# Side-chain changes at the interface between a nanobody and a Caulobacter DUF3833 protein

The surface covered by the nanobody was a largely nonpolar patch of strands and adjoining loops, with a few charged and polar side chains along its rim. It belonged to the target, a DUF3833 domain-containing protein from Caulobacter. All structures and outcomes described here were computed rather than measured, and real binding may differ.

The target sequence was: MIWRRGERAHVDGDSFEPARLFRPESFFLGRTEGWGVAKGPFGQIVRRCRIHTEGRLDEAYQALHLDELFVWDDGGQEEWRWAMRRGMDGRYAAAEALVGSGIEGRYDGCDYVLSFLRPVQPKGPRFRFVTRFTLLAPDVAMKSVRLSLFGAPIASMVAFHRQID

The starting nanobody sequence was: QVQLQESGGGLVQAGGSLRLSCAKSGRTFSNYTMGWFRQAPGKEREFVAAISSNFGIANYADSVKGRFTILRDKGMNTAYLQMNSLEPEDTAVYYCAAWGYSSDDKGWEFFWGQGTQVTVSS

This is the structural model for those sequences.
């Protein structure tokens, strides 16, 4: 519903800039904090988490190294370790500790999208992950993750990250 | 650990029906999904149907909608796949699966059954 107007309701800070590219090497350099929910295949929330990231530039490889720590509401913790380097064509080459190298990212508009196969258990099946980053403000990004196996939706996650440093 | 045992496969003529069963035994975990996948000779395994543990909410692959129904027995760890109007293209090994979050192990888990053959003759 649009409120009938007696006056303009334009507040500073509510304006949106034109969409900007999400750049992992810029957004994740330094520290971020995040909040997320993991969902089952039917949309039910199964876990909540806090997420802490630390990104640093590795000058030997000209790459961003990114540590992600998930602290789940049941006391569990997970760590993901990334290395990301931007290529000449604007595409990112990425590696993750359980996937190895060869992960490629692509832009869909201004959003950055990764697709890769990874187990969630050390000896379990390899799920297809599709991860999308959307810049919402200069210091705030949304991360959405979908997991599938042979076309079946298995789980998903939505998280929001805010730069601290 | 968790074990899944399928039964009910066999040979049926096109247009016929079969009901598959999958019994889950072993460790209990909450909020898990049961489902069916299939693999035809020379093809990749593909999703067929899944059903939630608590609400009976089901999801189906487009190729089986309206012909297959997934059901889950209340109070028991058993899922069923009712397959009607079978076509030769439904010929495959059908695999039961169960997955979800395990609060005891604090992680996601996924388990396969051994598979049961369904053959649809023309």
């Amino acid at each position: 519903m649009i409120w009938r107007r007696g006056e303009r309701a334009h507040v500073d800070g509510d304006s949106f800039e034109p969409a900007r590219l999400f750049r992992p090497e810029s957004f994740f350099l330094g520290r971020t904090e995040g909040w997320g929910v993991a969902k089952g295949p039917f949309g039910q929330i199964v876990r909540r988490c806090r997420i802490h990231t630390e990104g640093r530039l590795d000058e030997a490889y000209q790459a961003l190294h990114l540590d992600e720590l998930f602290v789940w509401d049941d006391g569990g913790q997970e760590e993901w370790r990334w290395a990301m380097r931007r290529g000449m064509d604007g595409r990112y080459a990425a590696a993750e500790a359980l996937v190895g190298s060869g992960i490629e990212g692509r832009y869909d508009g201004c959003d950055y999208v990764l697709s890769f196969l990874r187990p969630v258990q050390p000896k379990g099946p390899r799920f297809r992950f599709v991860t999308r980053f959307t810049l919402l403000a200069p210091d705030v990004a949304m991360k959405s993750v979908r997991l599938s196996l042979f076309g079946a939706p298995i789980a998903s996650m939505v998280a929001f990250h805010r730069q601290i440093d | 650990q968790v074990q899944l045992q399928e039964s009910g496969g066999g040979l049926v003529q096109a247009g016929g029906s079969l009901r598959l069963s999958c019994a889950k035994s072993g460790r209990t975990f909450s909020n898990y999904t049961m489902g069916w996948f299939r693999q035809a000779p020379g093809k990749e395994r593909e999703f067929v149907a899944a059903i939630s543990s608590n609400f009976g909410i089901a999801n189906y692959a487009d190729s089986v909608k309206g012909r297959f129904t997934i059901l889950r027995d209340k109070g028991m760890n058993t899922a069923y796949l009712q397959m009607n109007s079978l076509e030769p293209e439904d010929t495959a090994v059908y695999y039961c699966a169960a997955w979800g979050y395990s609060s005891d192990d604090k992680g996601w888990e996924f388990f396969w059954g051994q598979g049961t053959q369904v053959t649809v003759s023309s």

Residues were numbered sequentially along each chain, not by an antibody scheme. In the starting model, the binder's first antigen-binding loop, CDR1, lay against target Pro41, and CDR2 gathered around target Phe42. CDR3 spread over the hydrophobic surface around target Leu149 and Ile154, reaching the polar target residues Arg47, Asp74 and Gln121, while the framework covered target Phe150 and Ala152. Each candidate was built from the best design so far and compared with it.

## The Phe42 loop and the surface beneath CDR3

The sequence containing Ser52 to Asp, in CDR2, was predicted to bind the target more loosely. Serine had rested against target Phe42, and aspartate did the same. With the partner unchanged, the likely cost was chemical: a carboxylate gives up favorable hydration beside an aromatic ring and receives little in return. The change was dropped.

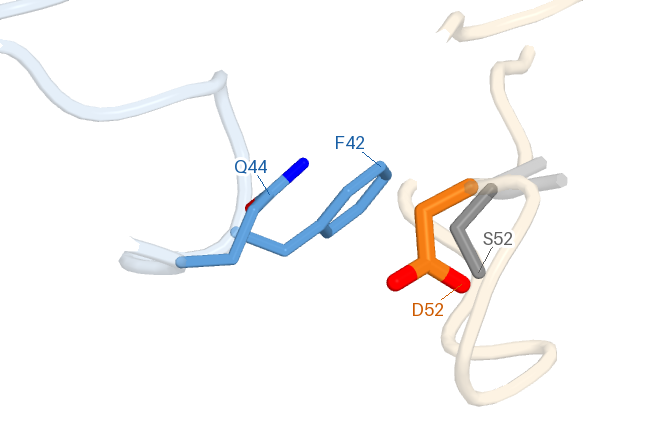
Binder Ser52 to Asp is shown beside target Phe42 and Gln44, with the old side chain in gray, the new one in orange and target residues in blue. Only one of the repeated predictions is pictured each time, with dashes for its possible hydrogen bonds; some don't hold up in repeat predictions, and the text doesn't count them.

After Phe110 to Trp in CDR3, the binder was expected to hold the target more loosely. Phenylalanine had nestled among target Pro125, Phe127, Leu149 and Ile154, whereas the tryptophan variant could not be placed reliably on the target. The larger indole may have exceeded the space among these nonpolar side chains, and phenylalanine was retained.

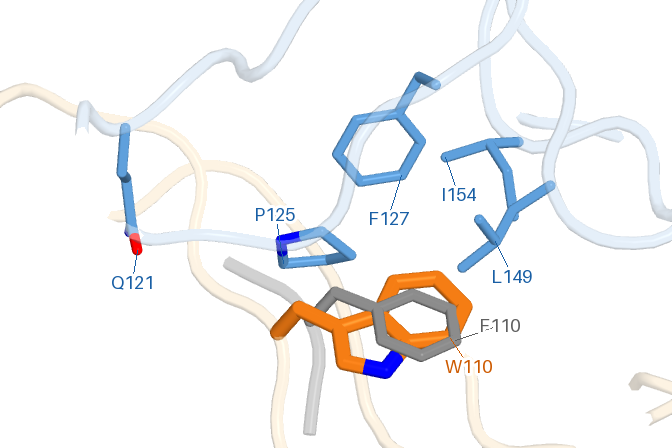
Binder Phe110 to Trp is shown with target Gln121, Pro125, Phe127, Leu149 and Ile154.

Modelled engagement of the target by the Lys106 to Ser variant persisted essentially unchanged. This CDR3 lysine had leaned on target Gly76, while serine formed a backbone hydrogen bond to target Arg47. Nearby, binder Tyr101 lost its own hydrogen bond to that arginine, and binder Trp108 exchanged contact with target Val46 for target Ile154. Gains and losses appeared to cancel, and lysine stayed.

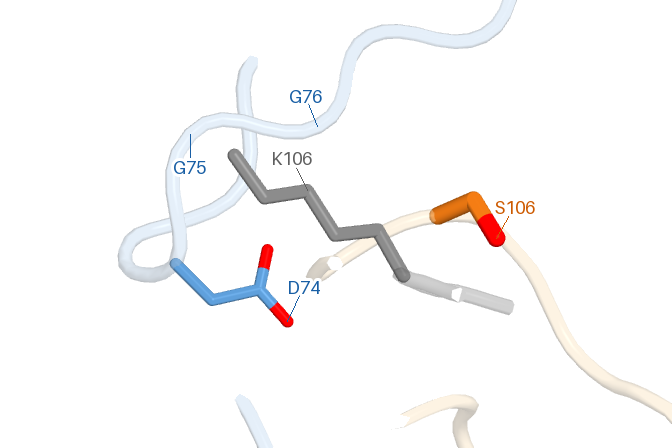
Binder Lys106 to Ser is shown with target Asp74, Gly75 and Gly76.

In silico, the affinity of the Ala50 to Trp variant declined sharply relative to the best design so far. The alanine, at the start of CDR2, had only grazed target Phe42, and with tryptophan no dependable binding arrangement emerged. Light contact need not mean spare room, and a bulky ring here probably crowded the target or the binder's own loops. The candidate was set aside.

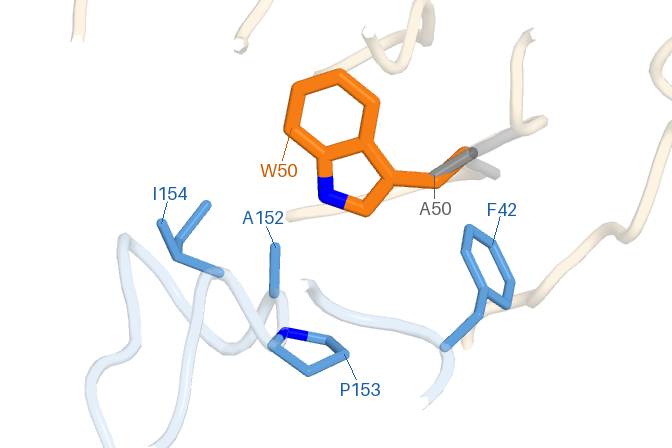
Binder Ala50 to Trp is shown with target Phe42, Ala152, Pro153 and Ile154.

The sequence containing both Glu109 to Tyr and Phe110 to Tyr was predicted to bind far more loosely. These CDR3 neighbors had contacted target Gln121 and the hydrophobic patch around target Leu149, respectively, but the position of the altered binder was uncertain. A buried hydroxyl at 110 or added bulk at 109 could have been responsible. The candidate did not separate them, and neither was kept.

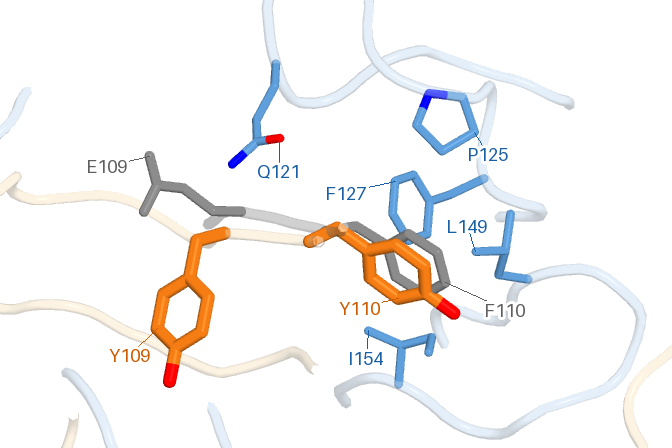
Binder Glu109 to Tyr and Phe110 to Tyr are shown with target Gln121, Pro125, Phe127, Leu149 and Ile154.

## Around target Pro41, Phe42 and Ile154

After Thr33 to Ser in CDR1, the binder was expected to bind much more loosely. Threonine had sat against target Pro41, and the serine variant had no well-defined place on the target. Serine keeps the hydroxyl but lacks the methyl group, so poorer packing against proline may have contributed, although the contacts did not explain so large an effect. Threonine remained.

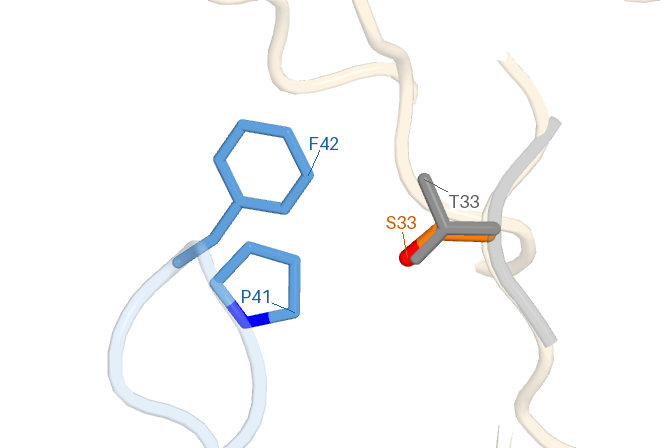
Binder Thr33 to Ser is shown with target Pro41 and Phe42.

Predicted engagement waned greatly when Ile51 to Leu in CDR2 was combined with Phe110 to Arg in CDR3. The isoleucine had scarcely reached target Phe42, whereas the phenylalanine had lain among target Pro125, Phe127, Leu149 and Ile154. No trustworthy complex was obtained for the variant. A charge in that nonpolar setting was a plausible cause, but the pair alone could not establish it, and both changes were discarded.

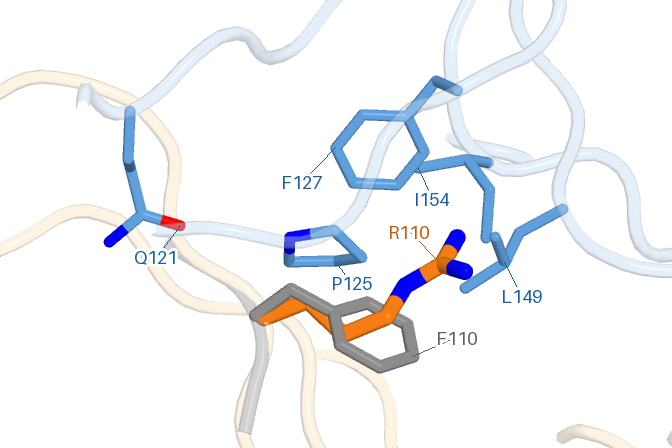
Binder Phe110 to Arg is shown with target Gln121, Pro125, Phe127, Leu149 and Ile154, with the variant superimposed on the earlier design's pose.

The computed affinity of the Thr33 to Val variant fell below that of the best design so far. Valine preserved the contact with target Pro41 and also reached target Phe42. However, binder Trp99 lost its hydrogen bond to the backbone of target Ile154, and binder Phe110 parted from target Pro125. Taken with the serine result, this suggested that both threonine's branched shape and its hydroxyl helped seat the binder, and threonine was again retained.

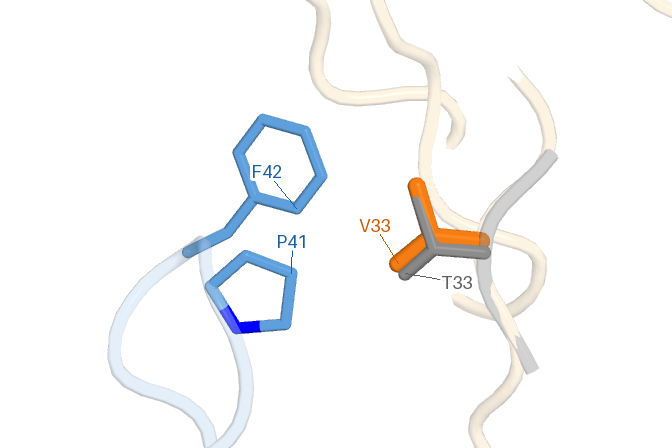
Binder Thr33 to Val is shown with target Pro41 and Phe42.

The sequence containing Trp99 to Arg, in CDR3, bound the target far more loosely in the model. Tryptophan had bridged target Pro41 and Ile154 and hydrogen-bonded to the latter's backbone, while the arginine variant could not be positioned with confidence. Arginine can also donate hydrogen bonds, but its flexible, charged side chain probably could not replace a broad nonpolar ring. It was not adopted.

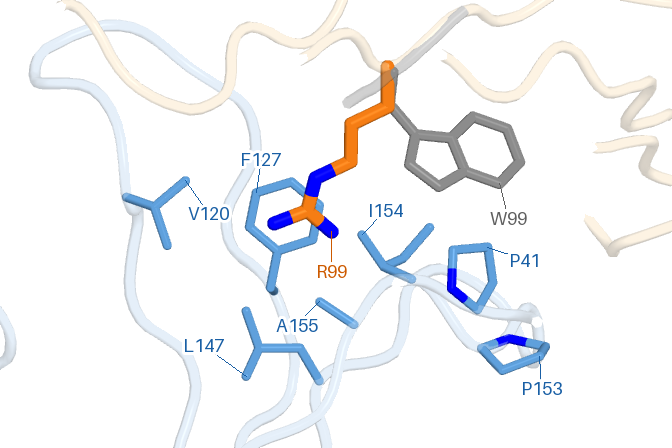
Binder Trp99 to Arg is shown with target residues including Pro41, Val120, Phe127 and Ile154, with the variant superimposed on the earlier design's pose.

After Ile51 to Leu alone, the binder was predicted to bind more loosely, and isoleucine stayed. Both residues merely brushed target Phe42, so the contacts offered no explanation, though isoleucine may have supported the shape of CDR2. The loss was smaller than when Phe110 to Arg accompanied it, implying that the arginine had done additional harm.

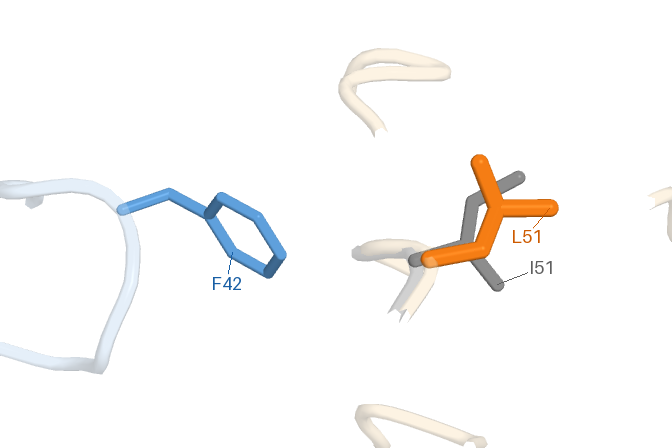
Binder Ile51 to Leu is shown with target Phe42.

## The Gln121 rim and the neighboring hydrophobic patch

Modelled engagement of the target by the Glu109 to Leu variant intensified, making it the best design so far. Glutamate had pressed against target Gln121, whereas leucine hardly met it, so closer packing did not account for the gain. Removing a charge with no evident partner on the target may have eased burial of this part of CDR3. Leu109 was carried forward.

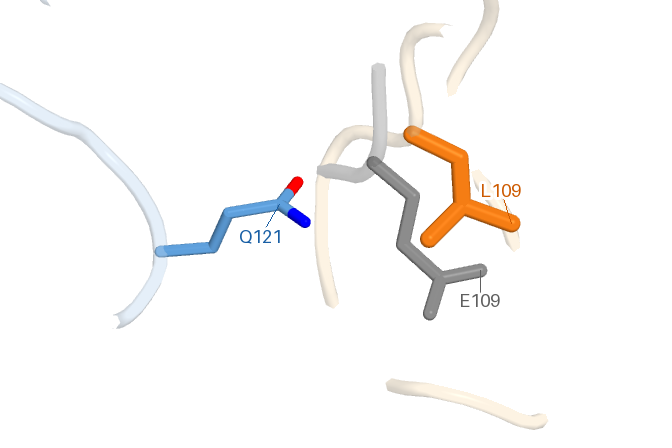
Binder Glu109 to Leu is shown with target Gln121.

In silico, the affinity of a candidate combining Thr33 to Ala with Phe110 to Tyr declined relative to that new design. Alanine touched target Phe42 as well as Pro41. Tyrosine kept target Leu149 and gained target Phe127, but lost the contacts with target Pro125 and Ile154 that phenylalanine made in this background. Binder Trp108 also reached target Gly40. Either change could have caused the decline, and neither was retained.

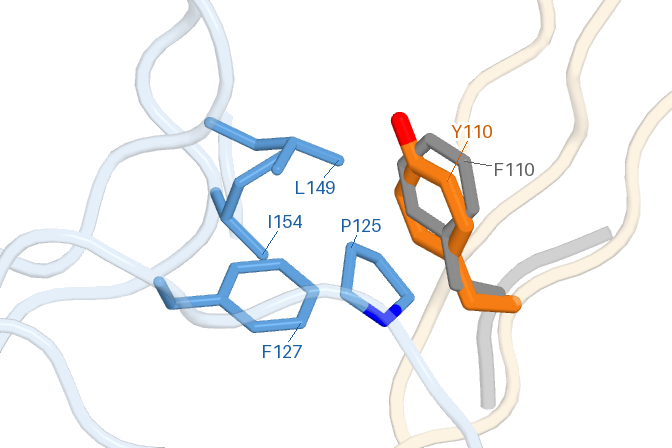
Binder Phe110 to Tyr is shown with target Pro125, Phe127, Leu149 and Ile154.

## CDR2 and the edge of CDR3

The sequence containing Ser53 to Met was predicted to bind with about the same tightness. Neither residue made lasting contact with the target, so the longer side chain at this CDR2 position presumably found nothing to rest against. Serine was left in place.

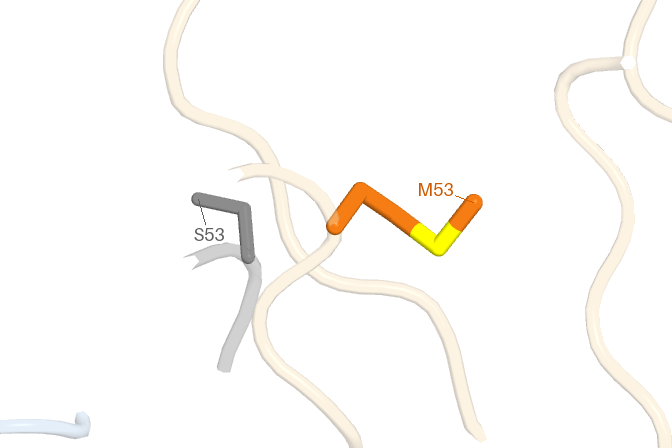
Binder Ser53 to Met is shown, with no target residue near enough to be drawn.

After Ile51 to Tyr, the binder was expected to bind much more loosely. Contact with target Phe42 remained marginal, although binder Phe55 now lay against target Gln44. That new contact suggested that the large ring had shifted CDR2. Together with the leucine result, it pointed to a structural role for isoleucine, which was kept.

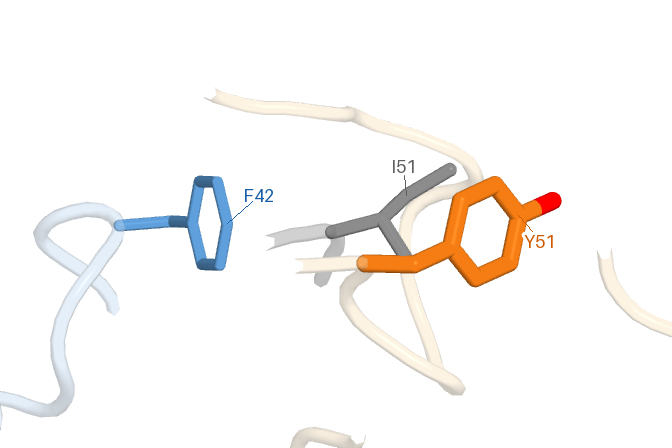
Binder Ile51 to Tyr is shown with target Phe42.

Predicted engagement strengthened with Phe55 to Glu in CDR2, and this candidate became the best design so far. Neither side chain touched the target consistently, leaving the gain unexplained by direct contacts. If the position faced solvent, a well-hydrated carboxylate may have suited it better than an exposed aromatic ring. Glu55 was carried forward alongside Leu109.

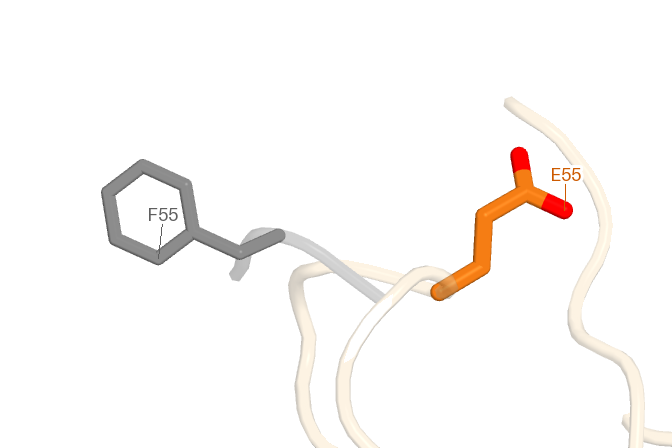
Binder Phe55 to Glu is shown with the old binder superimposed on the new pose and no target residue close enough to draw.

The computed affinity of the Leu109 to Glu variant, which restored the starting residue, declined relative to the best design so far. Both side chains only skimmed target Gln121, so the contacts again gave no reason. The reversal nevertheless showed that the modelled preference for leucine survived the introduction of binder Glu55, and leucine remained.

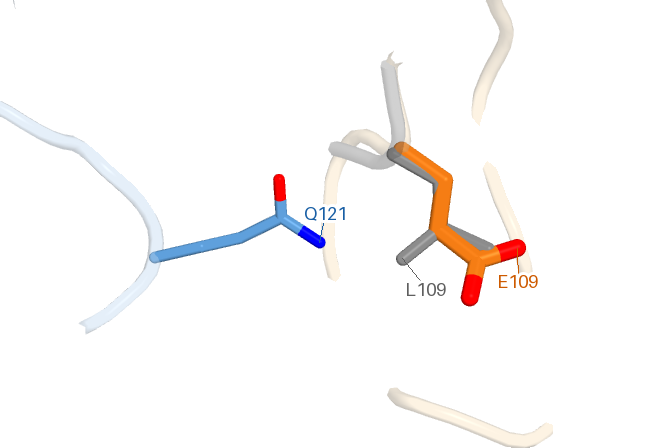
Binder Leu109 to Glu is shown with target Gln121.

The sequence containing Ala58 to Val, in CDR2, bound with essentially unchanged tightness in the model. Alanine and valine each made only glancing contact with target Phe42, suggesting that the extra methyl groups were tolerated without adding useful packing. Alanine was retained.

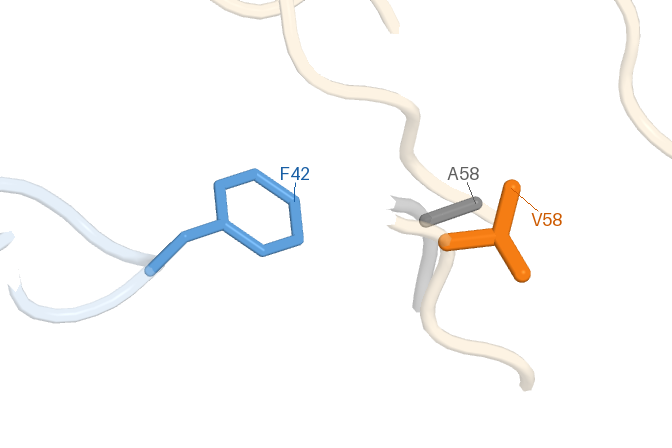
Binder Ala58 to Val is shown with target Phe42.

After Ile57 to Leu in CDR2 and Gly107 to Met in CDR3, the binder was predicted to bind more tightly, and both changes were kept. Leucine lay against target Phe42 as isoleucine had, while methionine reached target Gln121 from a position that had lacked stable contact. The gain could have come from a better fit to the aromatic ring, from the added packing at the rim, or from both, since neither change was examined alone.

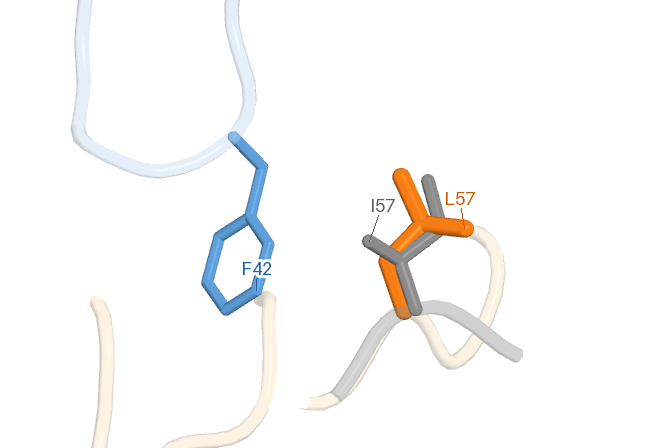
Binder Ile57 to Leu is shown with target Phe42.

## The interface as a whole

The best design overall carried Phe55 to Glu, Ile57 to Leu, Gly107 to Met and Glu109 to Leu. It was predicted to bind far better than the starting nanobody, and its interface was modelled with confidence.

Its sequence was: QVQLQESGGGLVQAGGSLRLSCAKSGRTFSNYTMGWFRQAPGKEREFVAAISSNEGLANYADSVKGRFTILRDKGMNTAYLQMNSLEPEDTAVYYCAAWGYSSDDKMWLFFWGQGTQVTVSS

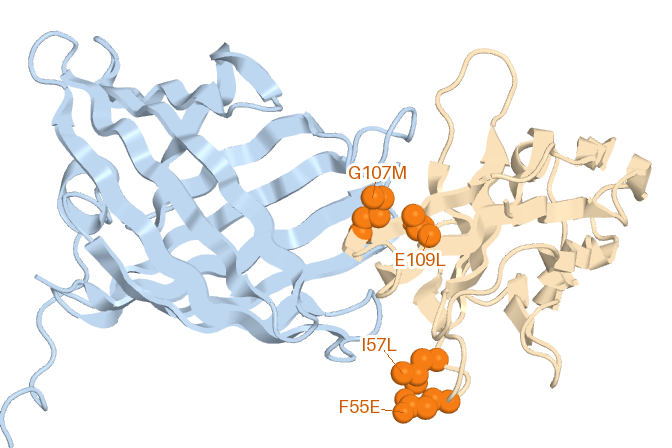
The final complex is shown with the target in pale blue, the binder in pale orange and side chains that differ from the start as orange spheres.

The predictions favored a binder that preserved its aromatic core, with Trp99 on target Ile154 and Phe110 among target Pro125, Phe127, Leu149 and Ile154. They also favored threonine at binder position 33 against target Pro41, and uncharged Ser52 and Leu57 beside target Phe42. Other contacts were present but never varied: binder Asn59 met target Phe42, binder Tyr101 hydrogen-bonded to target Arg47 and Asp74, and binder Trp108 covered target Gly40, Val46 and Ala155. Framework residues Phe37, Arg45, Phe47 and Trp112 likewise surrounded target Phe150.

The predicted gains lay mainly at the margins, with leucine preferred to glutamate at binder position 109, glutamate to phenylalanine at 55, and Met107 favored together with Leu57. The changes tried at 53, 58 and 106 made little difference. The predictions argued against introducing charge at binder positions 52, 99 or 110, placing tryptophan at 50 or 110, and replacing Thr33 or Ile51 even with close chemical relatives.